Nanobody side chains at a helix-and-loop site on a Streptomyces LexA family protein

This site asks a binder to deal with several kinds of chemistry in a small area. Two helices and an adjoining loop present leucine, tryptophan, cysteine and proline alongside acidic side chains and exposed backbone. Covering the nonpolar parts can release water favorably, but any polar group buried along the way needs a new partner.

The target was a LexA family protein from Streptomyces, possibly a single domain of it: MVRSKHDYLTANQQQLLRGIRQWIAEHGEAPTVKELTECGPLNSQSSVHYQLRELEAKGAIVRERYTARGIRLR

The starting binder was a 124-residue nanobody (VHH): QVQLVESGGGLVQAGGSLRLSCAASRRISSLNSMAWFRQAPGKEREFVAKIFIAMAYTTYGDSVKGRFTISRDKGKNTVYLQMDSLKPEDTAVYYCAAREKPSHGTGPEYFDYWGQGTQVTVSS

Structure prediction before any mutation:
Amino acid sequence: MVRSKHDYLTANQQQLLRGIRQWIAEHGEAPTVKELTECGPLNSQSSVHYQLRELEAKGAIVRERYTARGIRLR
Amino acid sequence: QVQLVESGGGLVQAGGSLRLSCAASRRISSLNSMAWFRQAPGKEREFVAKIFIAMAYTTYGDSVKGRFTISRDKGKNTVYLQMDSLKPEDTAVYYCAAREKPSHGTGPEYFDYWGQGTQVTVSS
Repeated sequence: MVRSKHDYLTANQQQLLRGIRQWIAEHGEAPTVKELTECGPLNSQSSVHYQLRELEAKGAIVRERYTARGIRLR
Repeated sequence: QVQLVESGGGLVQAGGSLRLSCAASRRISSLNSMAWFRQAPGKEREFVAKIFIAMAYTTYGDSVKGRFTISRDKGKNTVYLQMDSLKPEDTAVYYCAAREKPSHGTGPEYFDYWGQGTQVTVSS
């Protein structure tokens, strides 16, 4: 069985990634950190930033610099 | 300004399943979150499950985690509670609730709109 990058994500990280995918599908653009905070279970922008760094380190997303809507799925 | 109508309650044997529905009077995409609460006689209203509408994030009360699943259908303006492996302790009136603006709270005070409730009775 080929290991996917999602096999090592925590349950919370998998739910965040699915939520980002859902947002992009419905809105045609990435959510901001503020939108992720308001629309999900993490109640601070610092917690959202931490989880996004983890997703990026694990290769699940890429973040464009200097762009509020810079999250890209990989 | 949002009316919520629950349905699907009834009598079920222990170990059985039941699916509750909550229809909203307007688009649920305009709401931050919706939730289910329950209240048994003589007890406080208990948080059951919450869904953040935009991203379908879900959270559950400890007593139902693994047995109940909250979901939503934006096209039908409806939220569901799938209840599996029901126990007599799940007997209660189940209430649908909604929150318009962002909130992470799960107490009843964090919700703006409420349905009238639907009775769920689990016989042993």

All structures and binding effects here came from computation rather than experiment. Positions are numbered sequentially along each chain, without an antibody numbering scheme.

In the starting model, the binder's CDR2 residues F52, A54, M55 and Y57 lay across target residues from Q15 to P41, and its T58 backbone hydrogen-bonded to Q15. In CDR3, P102 rested on the target's E38 and H104 engaged the stretch from T37 to N43. The binder's N32 bonded to the E38 backbone, and its framework K74 formed a salt bridge with E26. Each design was compared with the parent sequence, meaning the best one up to that point.

1. A56->P was predicted to be deleterious. In CDR2, A56 had only grazed the target's Q15, whereas proline packed against Q22, so the contacts alone did not explain the loss. Proline restricts backbone angles and removes an amide hydrogen, which may have been awkward between the binder's contact residues 55 and 57. Alanine was kept.

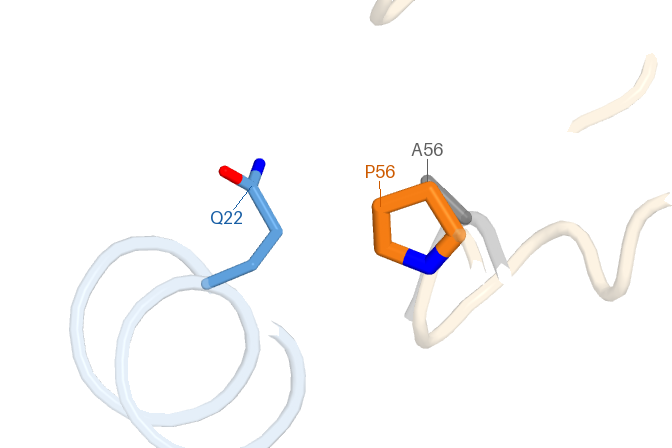
A56->P near the target's Q22, with the old side chain in gray, the new one in orange and target residues in blue. Throughout, dashed lines are the polar contacts of just the one model drawn; the description keeps to bonds found in a majority of the models.

2. P102->Y, in CDR3, was expected to hurt badly. Proline had packed against the target's E38, but with tyrosine the complex could not be modelled reliably. The change both added bulk and released a backbone restraint, and either could have unsettled the loop. The parent sequence stood.

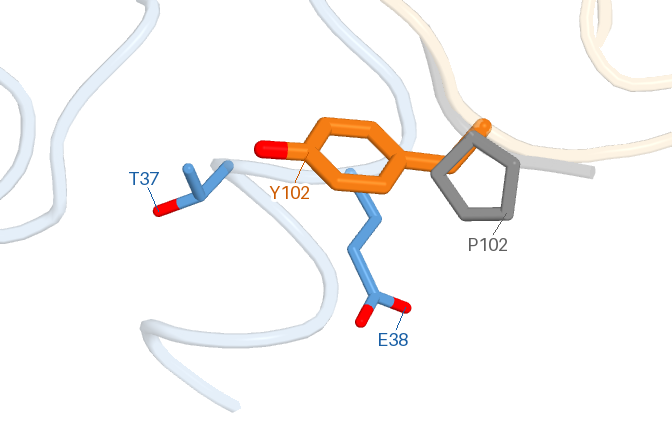
P102->Y beside target residues T37 and E38.

3. The CDR3 pair P102->V/H104->G was also predicted to be strongly deleterious, and it gave no dependable binding geometry. In the parent sequence, H104 had hydrogen-bonded to the target backbone at T37, G40 and L42 and packed against T37, P41, L42 and N43. Glycine has no side chain to do this, and losing proline as well probably loosened the loop. The blame could not be divided, and neither change was kept.

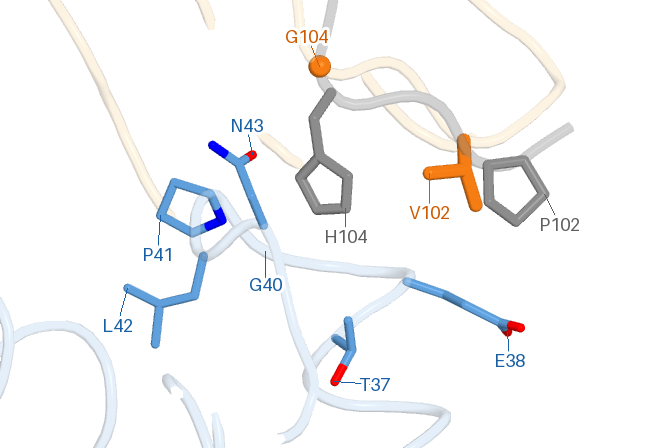
P102->V/H104->G with target residues T37, E38 and G40 through N43.

4. Y57->F was predicted to be beneficial. Tyrosine at this CDR2 position had packed against the target's Q15, L16 and P41. Phenylalanine retained all three and added G19, C39 and G40, although the binder's M55 lost touch with C39. The two side chains differ only by a hydroxyl, so a reasonable inference is that the ring settled more closely between helix and loop once it had no polar tip to accommodate. This design became the parent sequence.

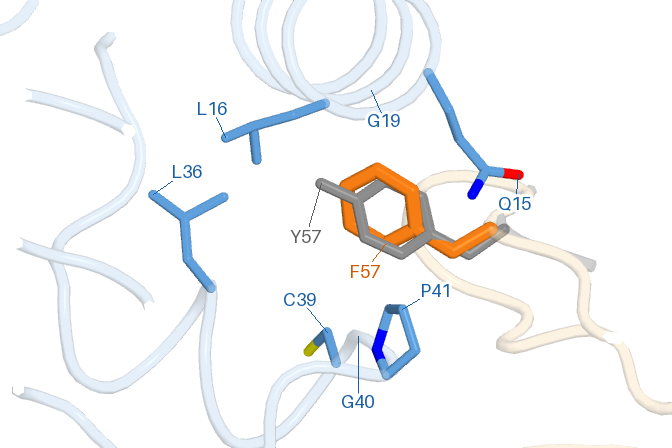
Y57->F among target residues Q15, L16, G19, L36, C39, G40 and P41.

5. With F52->L, also in CDR2, the expected effect was heavily deleterious. Phenylalanine had covered the target's C39, G40 and P41, while leucine reached only C39 and G40. Nearby, the binder's F57 lost L16 and G19, and M55 traded W23 for C39. A new salt bridge from the binder's R72 to E26 did not make up the difference. A flat ring apparently covered this turn better than a branched chain and may have helped position its neighbors. The change was dropped.

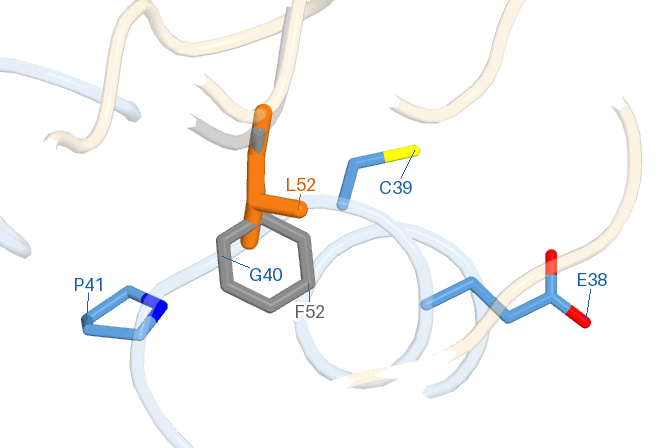
F52->L against target residues E38, C39, G40 and P41.

6. M55->F/H104->V, one change each in CDR2 and CDR3, was expected to help. Methionine had contacted the target's G19, W23 and L36, and phenylalanine extended that set to P31, E35 and C39, while the binder's F57 gave up C39. Since G19 has no side chain, it plausibly left room for a ring against the helix. Valine lost all of histidine's backbone hydrogen bonds and packed only against P41 and N43, so those bonds were dispensable in this combination. Fuller packing at 55 was a tempting explanation, but neither change was tried alone. Both were carried forward.

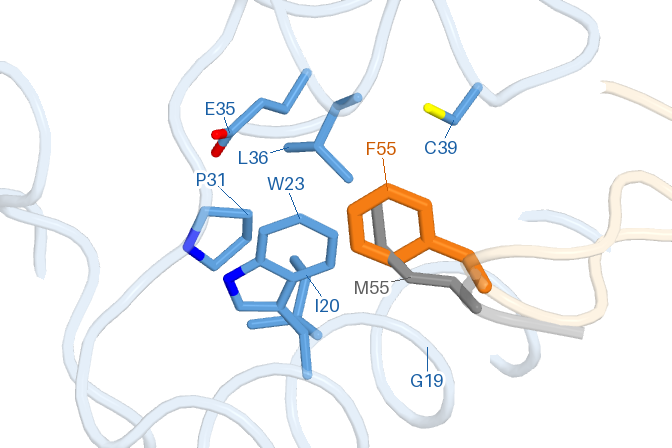
M55->F with target residues G19, I20, W23, P31, E35, L36 and C39.

7. For F55->L/T59->Y, both in CDR2, the prediction was sharply deleterious, with no trustworthy model of the complex. Leucine stayed nonpolar but may have underfilled the space around the target's W23 and L36. T59 had only brushed P41, and a much larger tyrosine there might have crowded the interface. Either could have been responsible, and both were discarded.

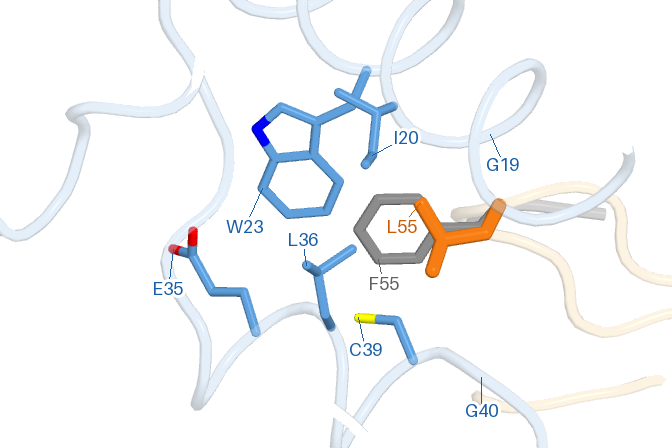
F55->L near target residues G19, I20, W23, E35, L36, C39 and G40.

8. F52->W was predicted to be beneficial. Tryptophan preserved phenylalanine's packing against the target's C39, G40 and P41 and added a hydrogen bond to the G40 backbone. An indole offers a broad flat face with an NH donor on its edge, which suits a turn that exposes both nonpolar surface and carbonyl oxygens. That combination probably accounted for the gain. W52 joined F55, F57 and V104 in the parent sequence.

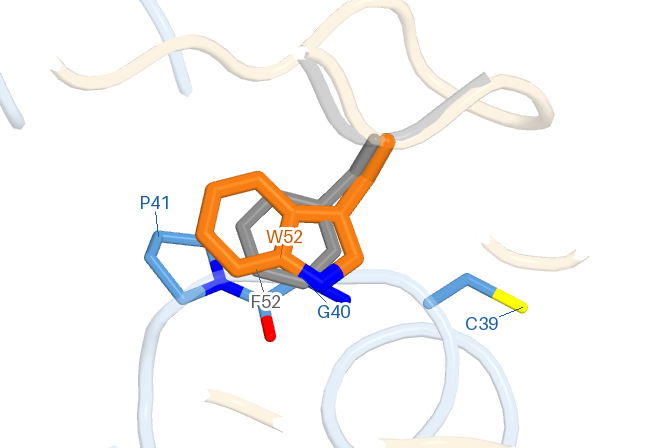
F52->W over target residues C39, G40 and P41.

9. F55->G/P102->K was expected to hurt severely. Glycine left only glancing contact with the target's G19, W23 and C39 where the ring had packed broadly, and the binder's T58 lost a hydrogen bond to Q15. Lysine still packed against E38 and bonded to the backbone of T37, G40 and L42, and the binder's R72 gained a salt bridge with E26. These polar additions apparently could not pay for emptying the space at 55, though this design alone did not separate the two changes. The parent sequence was retained.

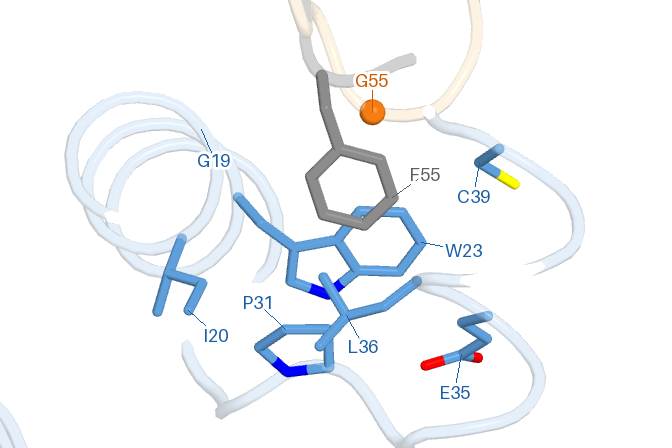
F55->G with target residues G19, I20, W23, P31, E35, L36 and C39.

10. On its own, P102->K was predicted to be deleterious, though less so than the preceding pair, which implicated F55->G in the larger loss. Lysine again kept proline's contact with the target's E38 and added backbone hydrogen bonds to T37, G40 and L42, the same partners H104 once had. The contacts therefore did not explain the outcome. Proline's rigidity may have been worth more than bonds that required ordering a flexible side chain and stripping water from its charge. Proline stayed.

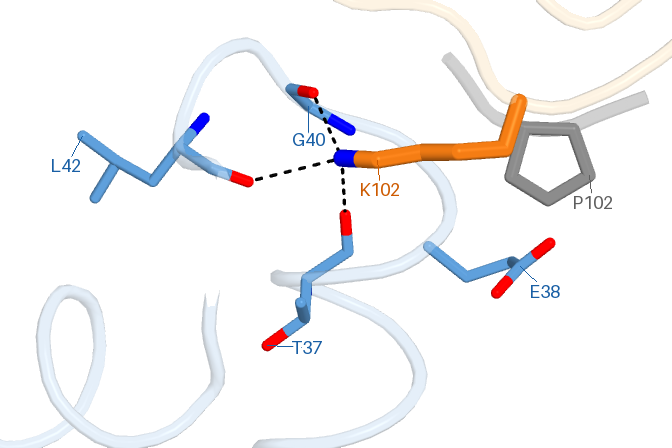
P102->K beside target residues T37, E38, G40 and L42.

11. W52->M came out as strongly deleterious in the prediction, and the binder could not be placed with confidence. Methionine is nonpolar and fairly long, but it has neither the flat face that had covered the target's C39, G40 and P41 nor a donor for the G40 backbone. As with leucine, hydrophobicity alone seemed insufficient, and tryptophan was kept.

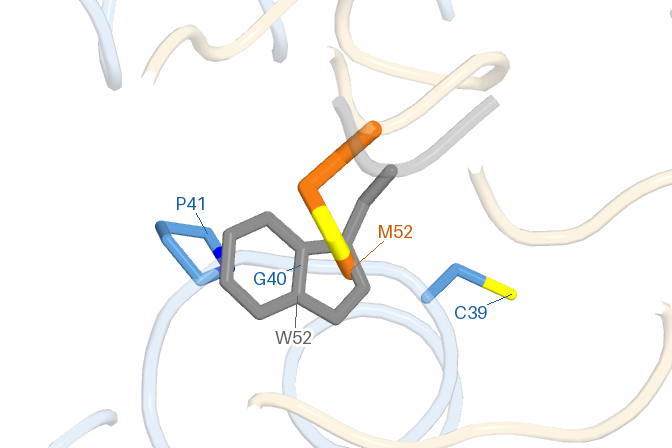
W52->M at target residues C39, G40 and P41.

12. W52->V was likewise expected to hurt a great deal, and no reliable complex emerged. Valine is short and branches close to the backbone, so it probably could not span the target's C39 to P41 turn as the indole had. The parent sequence did not change.

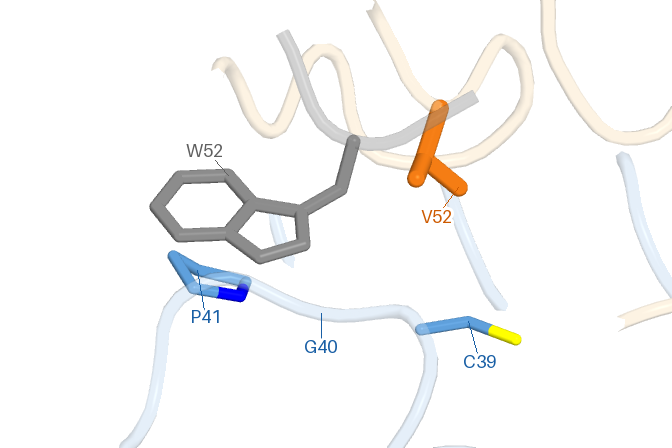
W52->V facing target residues C39, G40 and P41.

13. Removing the side chain with W52->G was predicted to be highly deleterious, again leaving the binding geometry uncertain. Glycine could supply neither the indole's packing nor its bond to the target's G40. All four nonaromatic replacements at 52 had fared poorly, whereas phenylalanine had served without that bond. This suggested that the ring was the main requirement and the donor a bonus. W52 remained.

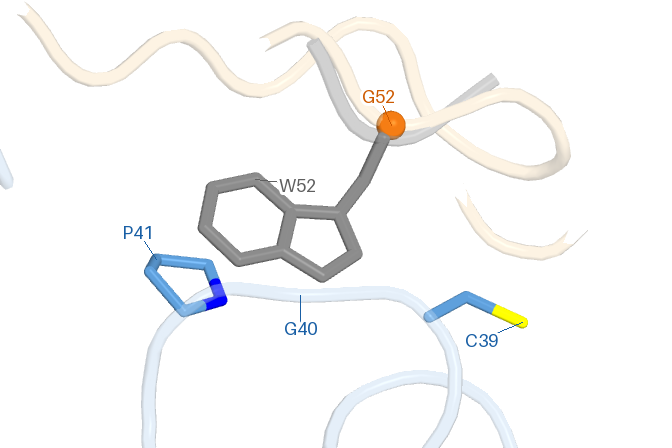
W52->G, laid onto the earlier design's pose, with target residues C39, G40 and P41.

14. A54->Q/V104->P was expected to hurt. In CDR2, glutamine packed against the target's C39 just as alanine had, gaining no partner for its amide. In CDR3, proline kept valine's contact with N43 but lost P41. Reduced coverage of the target loop, an altered CDR3 backbone or the extra polar bulk at 54 could each have contributed. Neither change was adopted.

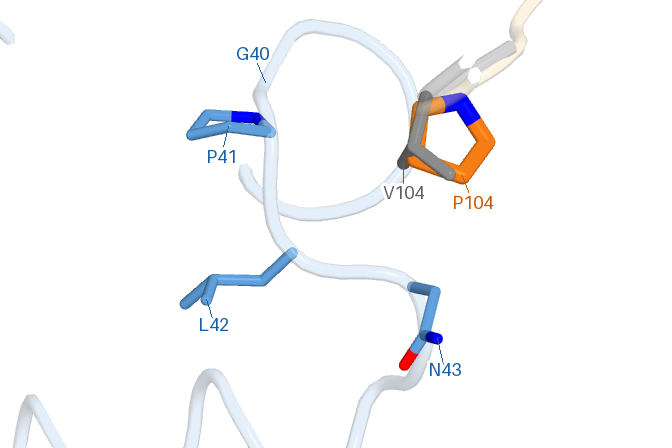
V104->P next to target residues G40, P41, L42 and N43.

15. A large deleterious effect was predicted for F55->Y, which yielded no convincing complex. Phenylalanine had been surrounded by the target's G19, W23, P31, E35, L36 and C39, and the only addition was a hydroxyl. The likely reading is that this snug space offered it too little room or no hydrogen-bond partner. The preference echoed that at 57, although tyrosine had been tolerated there. F55 was retained.

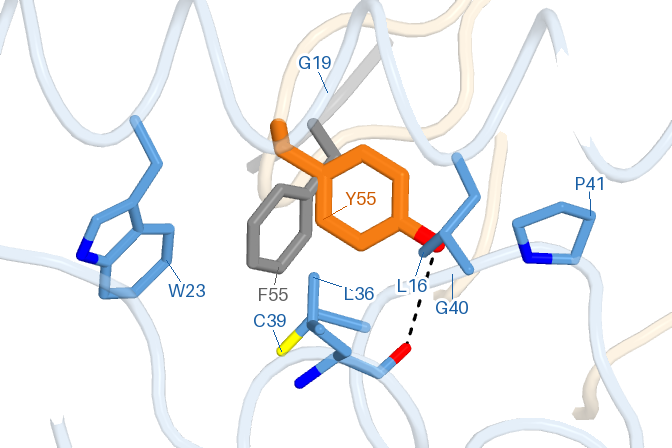
F55->Y among target residues L16, G19, W23, L36, C39, G40 and P41.

16. F57->N was expected to hurt substantially, and its placement on the target was unresolved. In the parent sequence, F57 packed against the target's Q15, L16, G19, L36, G40 and P41. A short polar amide would cover little of that surface and be costly to bury beside two leucines. The change was rejected.

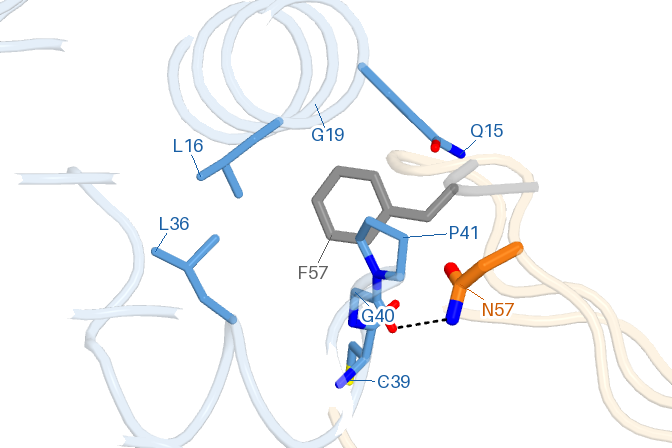
F57->N near target residues Q15, L16, G19, L36, C39, G40 and P41.

17. F57->M was predicted to be markedly deleterious too. Methionine held on to the target's Q15, L16 and P41 but lost G19, L36 and G40, and a contact gained between the binder's A54 and W23 did not compensate. Tyrosine had reached the same three residues as methionine, so the list of partners was probably only part of the story. A rigid ring seemed to fill this space better than a slender, flexible chain, and F57 stayed.

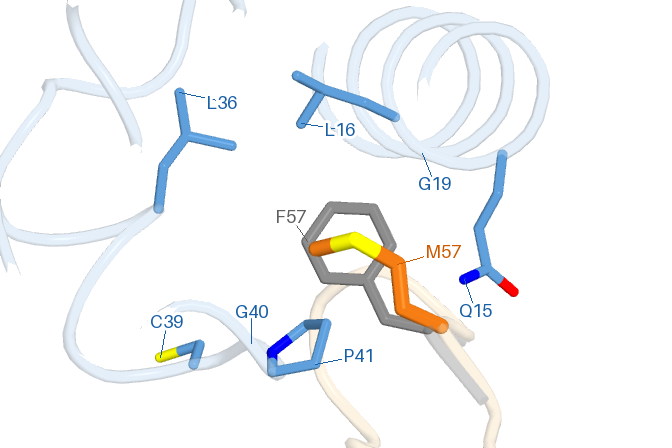
F57->M with target residues Q15, L16, G19, L36, C39, G40 and P41.

18. The prediction for P102->N was strongly deleterious. Asparagine packed against the target's E38, as proline had, and added hydrogen bonds to the backbone of T37 and E38, so once again the contacts did not account for the loss. Aromatic, charged and small polar replacements had all fared worse, which pointed to proline's hold on the CDR3 backbone as the common factor. The parent sequence was kept.

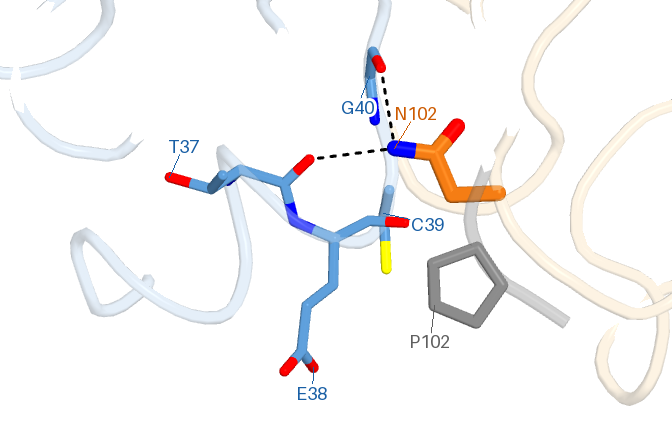
P102->N beside target residues T37, E38, C39 and G40.

The best sequence overall was design 8, carrying F52->W/M55->F/Y57->F/H104->V. It was predicted to be far better than the starting nanobody, with a confidently modelled interface: QVQLVESGGGLVQAGGSLRLSCAASRRISSLNSMAWFRQAPGKEREFVAKIWIAFAFTTYGDSVKGRFTISRDKGKNTVYLQMDSLKPEDTAVYYCAAREKPSVGTGPEYFDYWGQGTQVTVSS

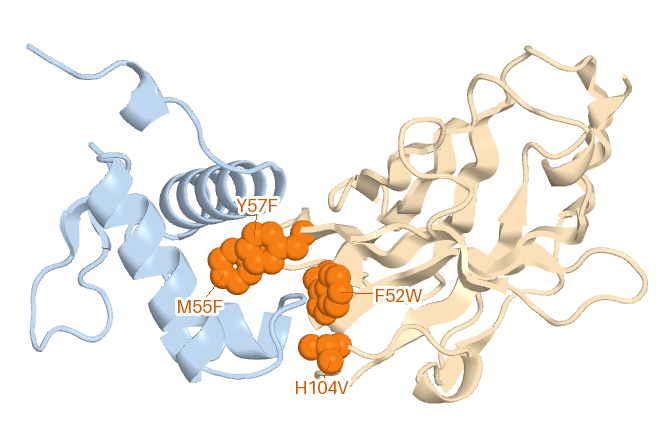
The whole final complex, with the target in pale blue, the binder in pale orange and side chains that differ from the start as orange spheres.

The predictions favored a binder whose interface is carried by three CDR2 aromatics. Position 52 did best with tryptophan, covering the target's C39 to P41 turn and bonding to the G40 backbone. Positions 55 and 57 favored phenylalanine, the first against W23 and L36 and the second between L16 and P41. In CDR3, proline was preferred at 102 beside E38, while valine at 104 was compatible with the best design without being shown to help by itself. The binder's N32, T58 and K74 supplied polar links to the target's E38, Q15 and E26, though none was varied.

The models argued against nonaromatic side chains at 52 and 57, shrinking 55, adding a hydroxyl to the ring at 55 or 57, and placing proline at 56. They also argued against trading P102 for extra hydrogen bonds. On this target, the predictions favored close-fitting rings and a restrained loop over a longer list of polar contacts.